Researcher: An aspartate sits on a helix at the edge of a hydrophobic patch on our target, a DUF3846 domain-containing protein from Priestia aryabhattai. The binder is a nanobody, numbered sequentially rather than by an antibody scheme.

The target sequence is MLKVIIVEPNEMPYVREIGDGLYCMRKIVGGYIECVNLGIGLTLVCNEEGKLNGLPPNRIVGGDVIAGTFFLTKREANTGDFVDLSELEIEMLMNDFCEFVIGR

The starting nanobody is QVQLQESGGGLVQAGGSLRLSCAGSGRSLSSFTNAWFRQAPGKEREFVSSILRGSDTIVYRDSVKGRFTIARDNAANAVYLQMNSLKPEDTAVYYCAALRIARLEAYWGQGTQVTVSS

Modelled complex:
Amino acid sequence: MLKVIIVEPNEMPYVREIGDGLYCMRKIVGGYIECVNLGIGLTLVCNEEGKLNGLPPNRIVGGDVIAGTFFLTKREANTGDFVDLSELEIEMLMNDFCEFVIGR
Amino acid sequence: QVQLQESGGGLVQAGGSLRLSCAGSGRSLSSFTNAWFRQAPGKEREFVSSILRGSDTIVYRDSVKGRFTIARDNAANAVYLQMNSLKPEDTAVYYCAALRIARLEAYWGQGTQVTVSS
Repeated sequence: MLKVIIVEPNEMPYVREIGDGLYCMRKIVGGYIECVNLGIGLTLVCNEEGKLNGLPPNRIVGGDVIAGTFFLTKREANTGDFVDLSELEIEMLMNDFCEFVIGR
Repeated sequence: QVQLQESGGGLVQAGGSLRLSCAGSGRSLSSFTNAWFRQAPGKEREFVSSILRGSDTIVYRDSVKGRFTIARDNAANAVYLQMNSLKPEDTAVYYCAALRIARLEAYWGQGTQVTVSS
């Protein structure tokens, strides 16, 4: 199980434990995954074709629109393995991703 | 755009105290999440404490709770980490950071060495 933050369009982020396999990740984002490096091992996982598939706009991250549900996680620097978010990382990410509406 | 400079590191005996300072220039540190990280030899950089942007909520890694205190002085544009009851496992290079994670903004200092001898 993997402790992550789920971010749905127009919803507050929330903490959830998910299966750590690609199947569970693909179900959450609704397709093949794309990883965006947020720094310090923090990673955003979204649908790689979200805009092309007409998923709803969710958040602006680094100047780019992320479409559809995405989740926030952590990857080990040496292995690239997905690992649990710490309580500290959760607090930081919840604080930064609490906005719901693009362009607000 | 933001430059950060740490100071206050050094060699201290177990049980001792140090106060780290992080001076910011360019932009106000209050516009960012302000954080301290540390990295021991052969280990990944780990999060120690932060003051969250906006709310000013303070967060600590469990292993430092009750021993370390983070504070920001907006007039000085500086962030501090008071470290009490130091243990050998606190030995690391300590880095100050100013973060806006959703904006992909991260500014780092050069680090200051803290060495705790038994």

Modeller: All structures and binding outcomes here are computed, not measured. That aspartate is the target's Asp96, and it forms a salt bridge with Arg53 in the binder's CDR2. From CDR3, Ile101 lies against the target's Leu38, Met92 and Leu93, while the framework's Phe37 and Trp108 cover the target's Ile40.

Researcher: Would R53Y disrupt binding to the target?

Modeller: No, predicted binding looks undisturbed. Tyrosine gives up the salt bridge to the target's Asp96 but keeps the backbone hydrogen bond to Asn95, so that charge pair seems dispensable. The starting design remains the current lead.

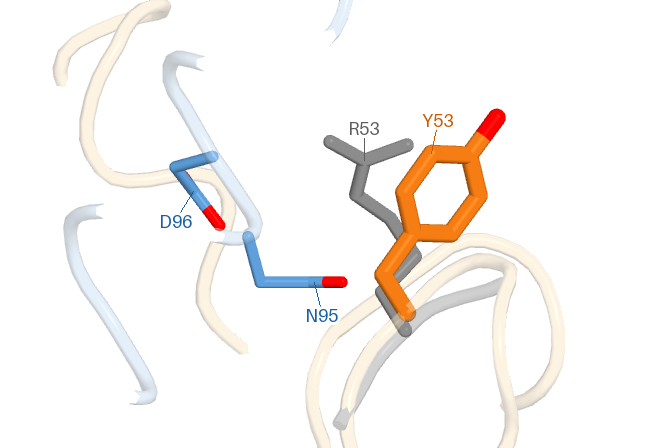
R53Y beside the target's Asn95 and Asp96, with the old side chain gray, the new one orange and target residues blue. Dashes in these pictures mark polar contacts in a single prediction; the text goes by what most predictions agree on, which may be fewer bonds.

Researcher: True or false: L104I, in CDR3, would outperform the current lead.

Modeller: True, it is predicted to, and it becomes the current lead. Isoleucine meets the same target residues as leucine, Leu38, Val61 and Gly62, while the binder's Ile101 now reaches the target's Leu42. Branching closer to the backbone may seat the loop more snugly.

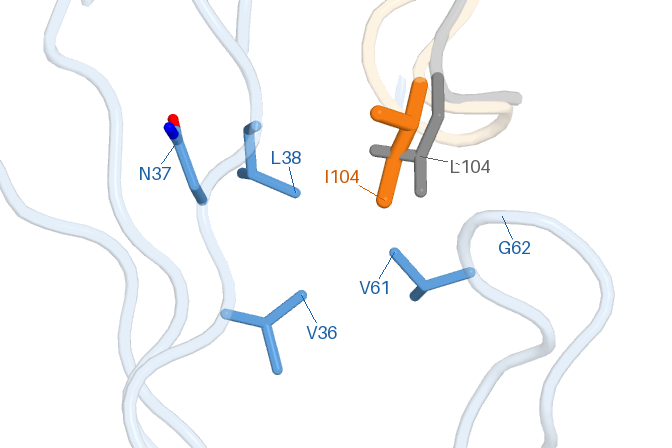
L104I near the target's Leu38, Val61 and Gly62.

Researcher: True or false: the candidate with L52Y and I101M binds less tightly than the current lead.

Modeller: True, far less tightly in the prediction. Tyr52 keeps leucine's CDR2 contacts and adds a hydrogen bond to the target's Glu91. Met101 trades the target's Leu42 for Leu93, and the binder's Ile104 loses Leu38. The hydrophobic fit may suffer, but either mutation could be responsible.

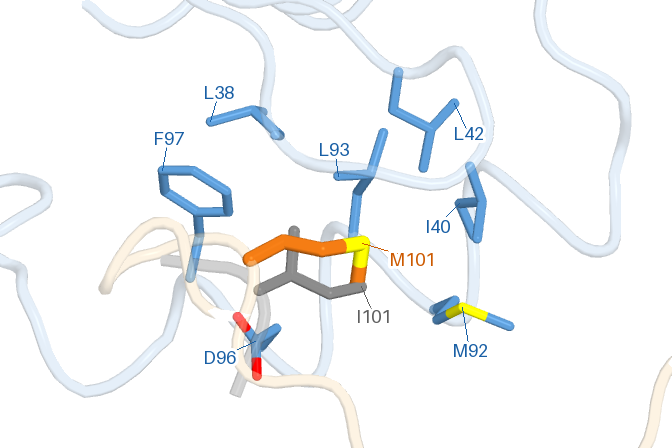
I101M among the target's Leu38, Leu42, Met92, Leu93 and Asp96.

Researcher: Would T33I in CDR1 and S50A in CDR2 help or hurt the interaction?

Modeller: Neither, really, by the prediction. Ile33 rests against the target's Met92 and Asp96, which threonine only grazes, and Ala50 drops serine's faint contact with Met92. The extra packing brings no net gain, so the current lead stays.

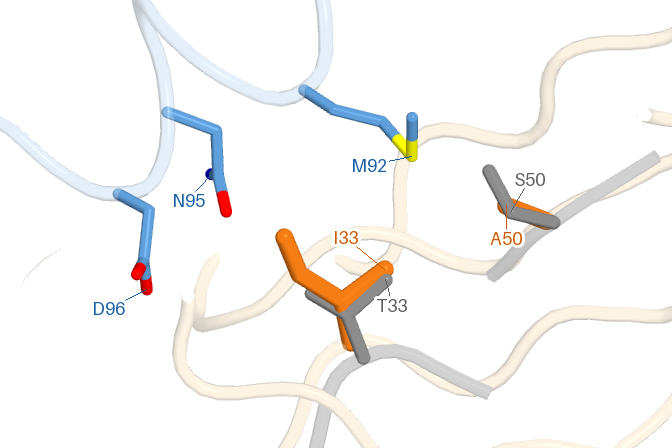
T33I and S50A with the target's Met92, Asn95 and Asp96.

Researcher: Would A106E, in CDR3, disrupt binding?

Modeller: No, computed binding is about the same, and the current lead holds. Alanine has no lasting target contact, and glutamate only brushes the target's Gly39 and Ile40. A charge is probably tolerated because this position is peripheral.

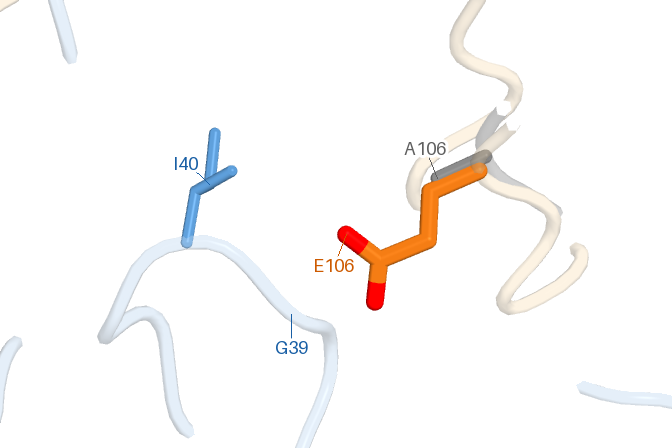
A106E beside the target's Gly39 and Ile40.

Researcher: True or false: R53E with R100E would outperform the current lead.

Modeller: False, it is predicted to fall far short, with no reliable binding arrangement. In the current lead, Arg53 pairs with the target's Asp96 and CDR3's Arg100 lies at its edge. Glutamates there would plausibly repel the aspartate, a harsher change than simply removing a salt bridge.

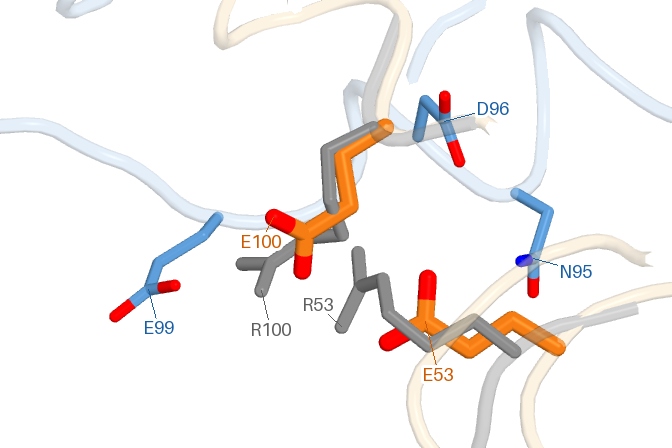
R53E and R100E with the target's Asn95, Asp96 and Glu99.

Researcher: True or false: L99S with R103Y, both in CDR3, binds less tightly than the current lead.

Modeller: True, predicted binding is much weaker, and the placement becomes uncertain. Leu99 only skims the target's Ile40, as Arg103 does Gly62, so their contacts don't explain so large a loss. One or both may support the loop's shape.

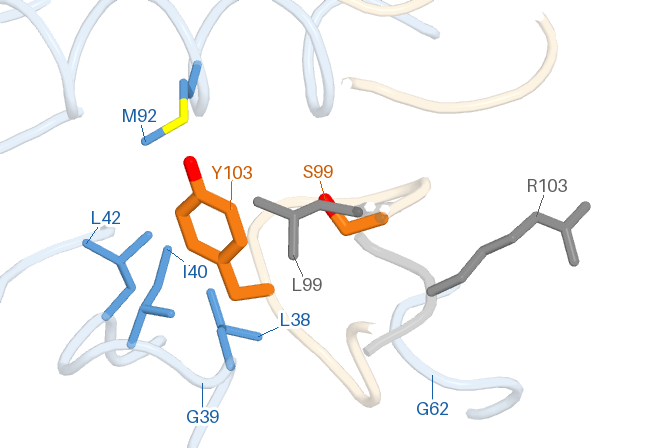
L99S and R103Y laid onto the earlier design's pose, near the target's Ile40, Gly62 and Met92.

Researcher: Would S50G and S55G in CDR2, together with L99F, help or hurt?

Modeller: Hurt, the prediction says. Phe99 presses against the target's Ile40 and Met92, more contact than leucine makes, while the glycines give up light touches on Met92 and Asn95. They might loosen CDR2, or the ring might crowd its neighbours; this candidate can't separate those possibilities.

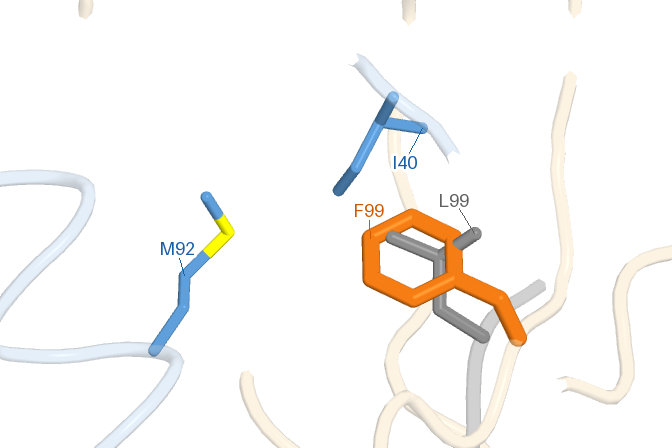
L99F beside the target's Ile40 and Met92.

Researcher: Would I101E disrupt binding?

Modeller: Yes, predicted binding is severely disrupted, and no dependable pose emerges. Ile101 nestles among the target's Leu38, Leu42 and Met92, next to Asp96. Glutamate would have to shed water to enter that greasy patch and then face a like charge, which probably explains the loss.

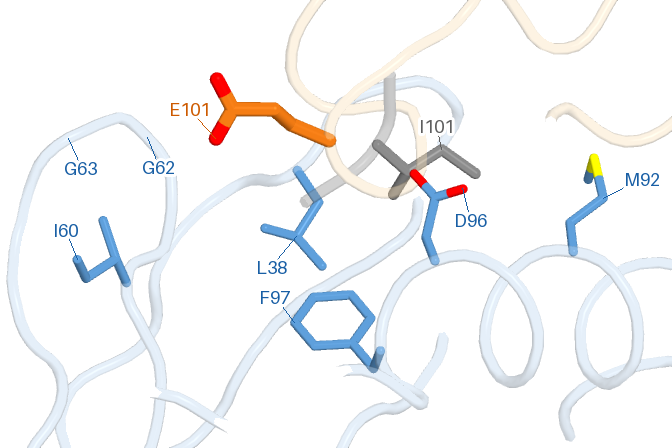
I101E laid onto the earlier design's pose, with the target's Leu38, Met92, Asp96 and Phe97.

Researcher: True or false: the candidate with S55N, R100S and A102E would outperform the current lead.

Modeller: False, it is expected to underperform badly. Asn55 gains a hydrogen bond to the target's Asn95, and Ser100 stays marginal, like the arginine. Glu102 keeps alanine's backbone hydrogen bonds to the target's Gly62 and Asp96, but brings a charge against Phe97. The binder's Phe37 and Phe47 also lose Ile40 and Met92, respectively. The glutamate is a plausible culprit, though it isn't isolated.

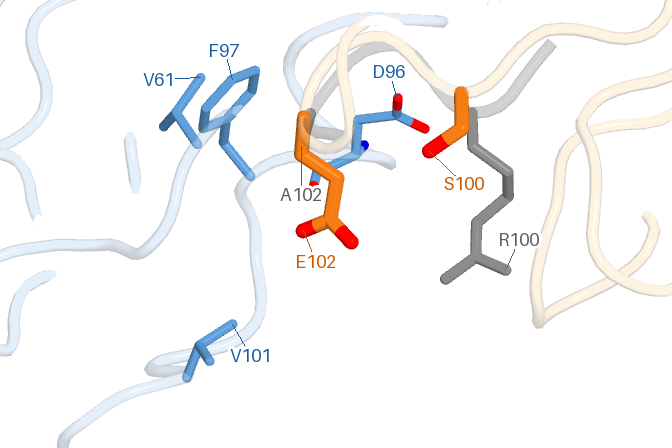
A102E and R100S with the target's Val61, Asp96 and Phe97.

Researcher: True or false: I104Y binds less tightly than the current lead.

Modeller: True, and the predicted drop is large. Tyrosine keeps isoleucine's partners and adds the target's Val36, but the binder's Ile101 loses its packing against Leu42 and Asp96. The rigid ring may shift CDR3, gaining surface at the expense of a more important neighbour.

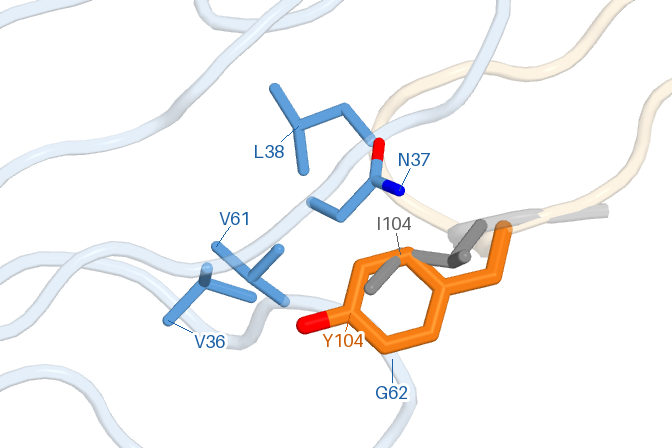
I104Y with the target's Val36, Leu38, Val61 and Gly62.

Researcher: Would R100H, I101F and A106E together help or hurt?

Modeller: Help, in the prediction, and all three carry forward into the current lead. Phe101 keeps isoleucine's contacts and extends to the target's Ile40 and Leu93. His100 only grazes Asp96, and Glu106 stays peripheral. That comes despite the binder's Ala102 losing its hydrogen bond to Asp96 and Phe47 losing Met92. Fuller filling of the patch is the likeliest reason, since A106E alone changes little, but the histidine may contribute.

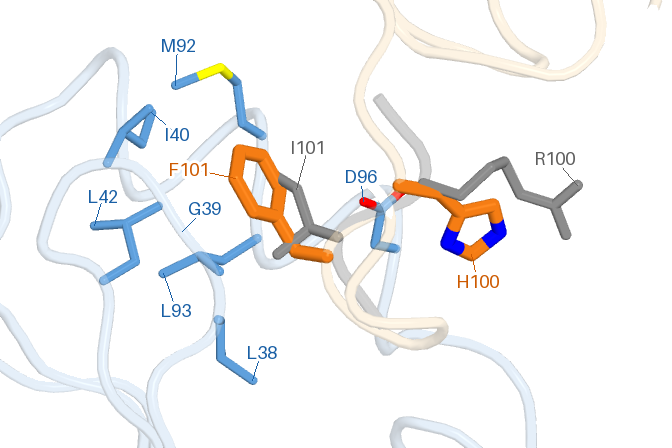
I101F and R100H with the target's Leu38, Ile40, Leu42, Met92, Leu93 and Asp96.

Researcher: Would F101K with E106G disrupt binding?

Modeller: Yes, drastically by the prediction, which finds no convincing pose. Lysine replaces the ring in the target's hydrophobic patch, and glycine removes only light contact with Gly39 and Ile40. Given I101E, charge of either sign seems unwelcome at 101, though the glycine could also loosen the loop.

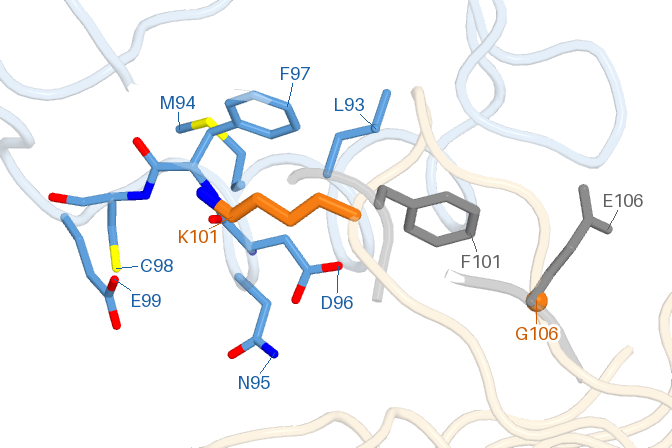
F101K and E106G laid onto the earlier design's pose, with the target's Leu93, Asp96 and Phe97.

Researcher: True or false: R53K, H100Y and I104E together would outperform the current lead.

Modeller: False, this candidate is predicted to underperform. Lys53 preserves the salt bridge to the target's Asp96, and Tyr100 leans on that aspartate more than histidine does. Glu104, however, keeps only Gly62, losing the target's Leu38 and Val61. That lost hydrophobic contact may be the main cost.

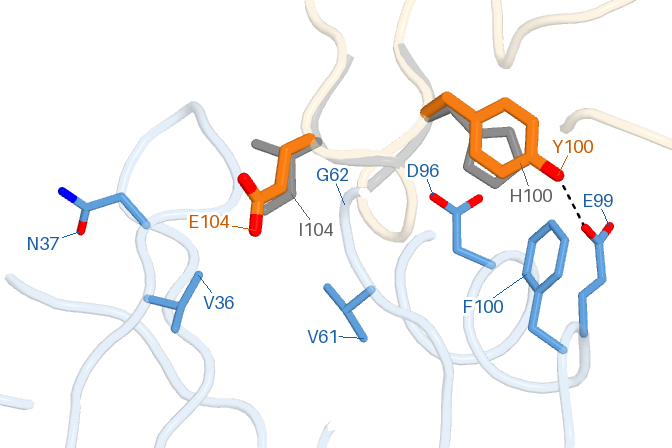
I104E and H100Y with the target's Val61, Gly62 and Asp96.

Researcher: True or false: S55T binds less tightly than the current lead.

Modeller: False; predicted binding is roughly equal. Serine and threonine both just brush the target's Asn95, so the added methyl apparently finds little to do. The current lead is unchanged.

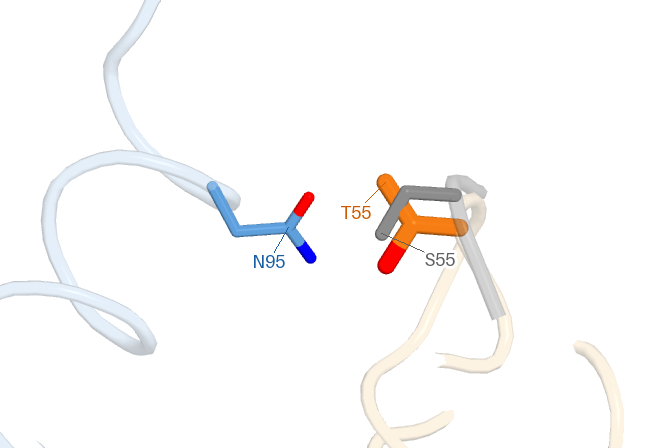
S55T beside the target's Asn95.

Researcher: Would T33I with E106Q help or hurt?

Modeller: Neither, as modelled, so we keep the current lead. Ile33 again firms up contact with the target's Met92, and Gln106 skims Gly39 and Ile40 just as glutamate does. Small gains and losses elsewhere may cancel, and the charge at 106 looks unnecessary.

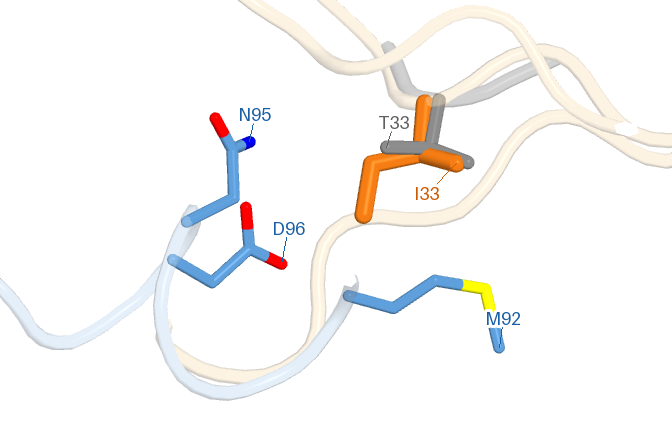
T33I with the target's Met92, Asn95 and Asp96.

Researcher: Would R53N, I104R and E106N disrupt binding?

Modeller: No, predicted binding holds about level, and the current lead stays. Asn53 swaps the salt bridge for a hydrogen bond to the target's Asp96. Arg104 keeps isoleucine's contacts, adds the target's Val36 and hydrogen-bonds to the backbone of Asn37, while Asn106 bonds to the backbone of Leu38. Arginine's long, flexible stem can apparently supply the packing that glutamate lacks, though the other mutations may mask a cost.

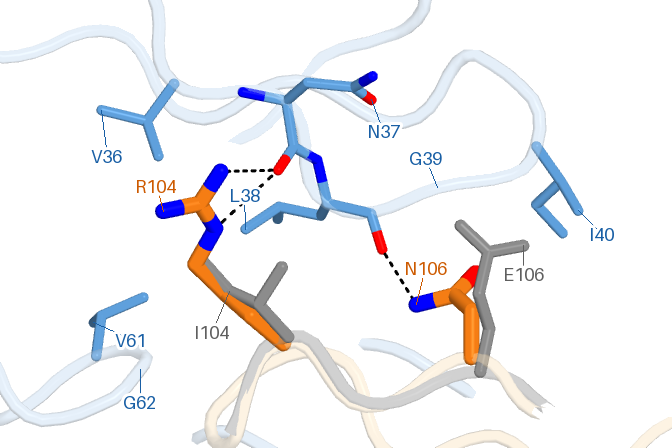
I104R and E106N with the target's Val36, Asn37, Leu38, Val61 and Gly62.

Researcher: True or false: N34I in CDR1 with I58P in CDR2 would outperform the current lead.

Modeller: True, it is predicted to, and both mutations are kept. Neither position makes lasting target contact, before or after. The binder's Phe47 regains the target's Met92 while Leu52 loses Glu91, which hardly explains the gain. An effect on the nanobody's own shape is possible.

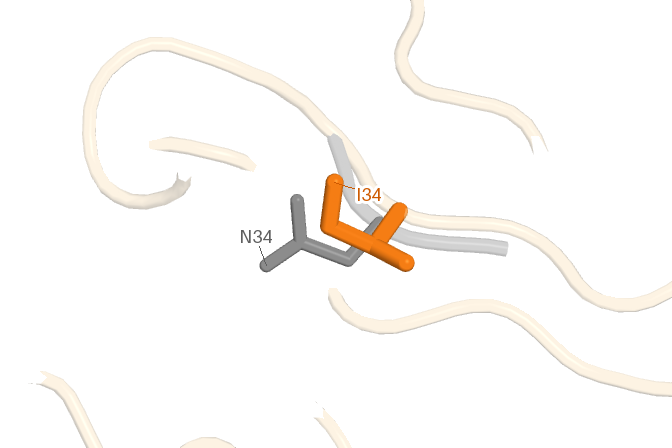
N34I, with no target residue close enough to be drawn.

Researcher: Which design is best overall?

Modeller: That last candidate, combining N34I, I58P, R100H, I101F, L104I and A106E. It is predicted to bind far better than the start, with a confidently modelled interface.

Its sequence is QVQLQESGGGLVQAGGSLRLSCAGSGRSLSSFTIAWFRQAPGKEREFVSSILRGSDTPVYRDSVKGRFTIARDNAANAVYLQMNSLKPEDTAVYYCAALHFARIEEYWGQGTQVTVSS

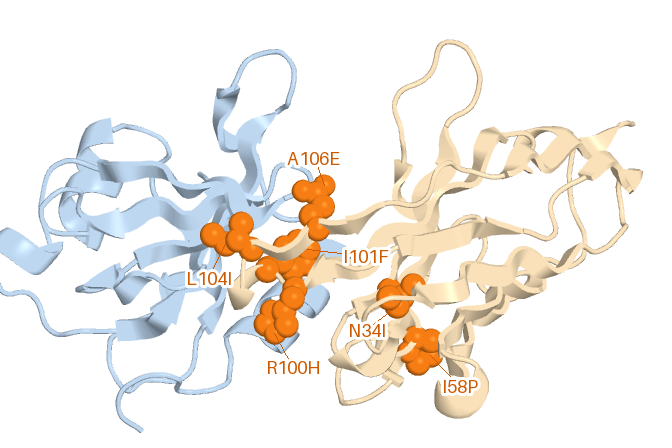
The final complex, with the target pale blue, the binder pale orange and side chains that differ from the start as orange spheres.

Researcher: So what does this target want from a binder?

Modeller: The predictions favor a hydrophobic CDR3 anchor. Binder position 101 is central, and the best design has phenylalanine there, spanning the target's Leu38, Ile40, Leu42, Met92 and Leu93. Beside it, the small Ala102 lies against the target's Phe97 and makes a backbone hydrogen bond to Gly62. Position 104 needs to cover the target's Leu38 and Val61 without disturbing 101: isoleucine does best, and arginine is tolerated in combination.

Around that core, the binder's Phe37, Leu99 and Trp108 cover the target's Ile40, while Phe47, Leu52 and Val59 line the helix bearing Leu88 and Met92. Position 53 keeps a backbone hydrogen bond to the target's Asn95, but its positive charge looks optional. Positions 33, 55 and 106 have some latitude.

The predictions argue against charge at 101 and tyrosine at 104. They also disfavor glutamate at 53, 100, 102 or 104 and replacing Leu99 or Arg103, although that evidence comes only from combined mutations. An added contact is worth little if it unsettles the anchor.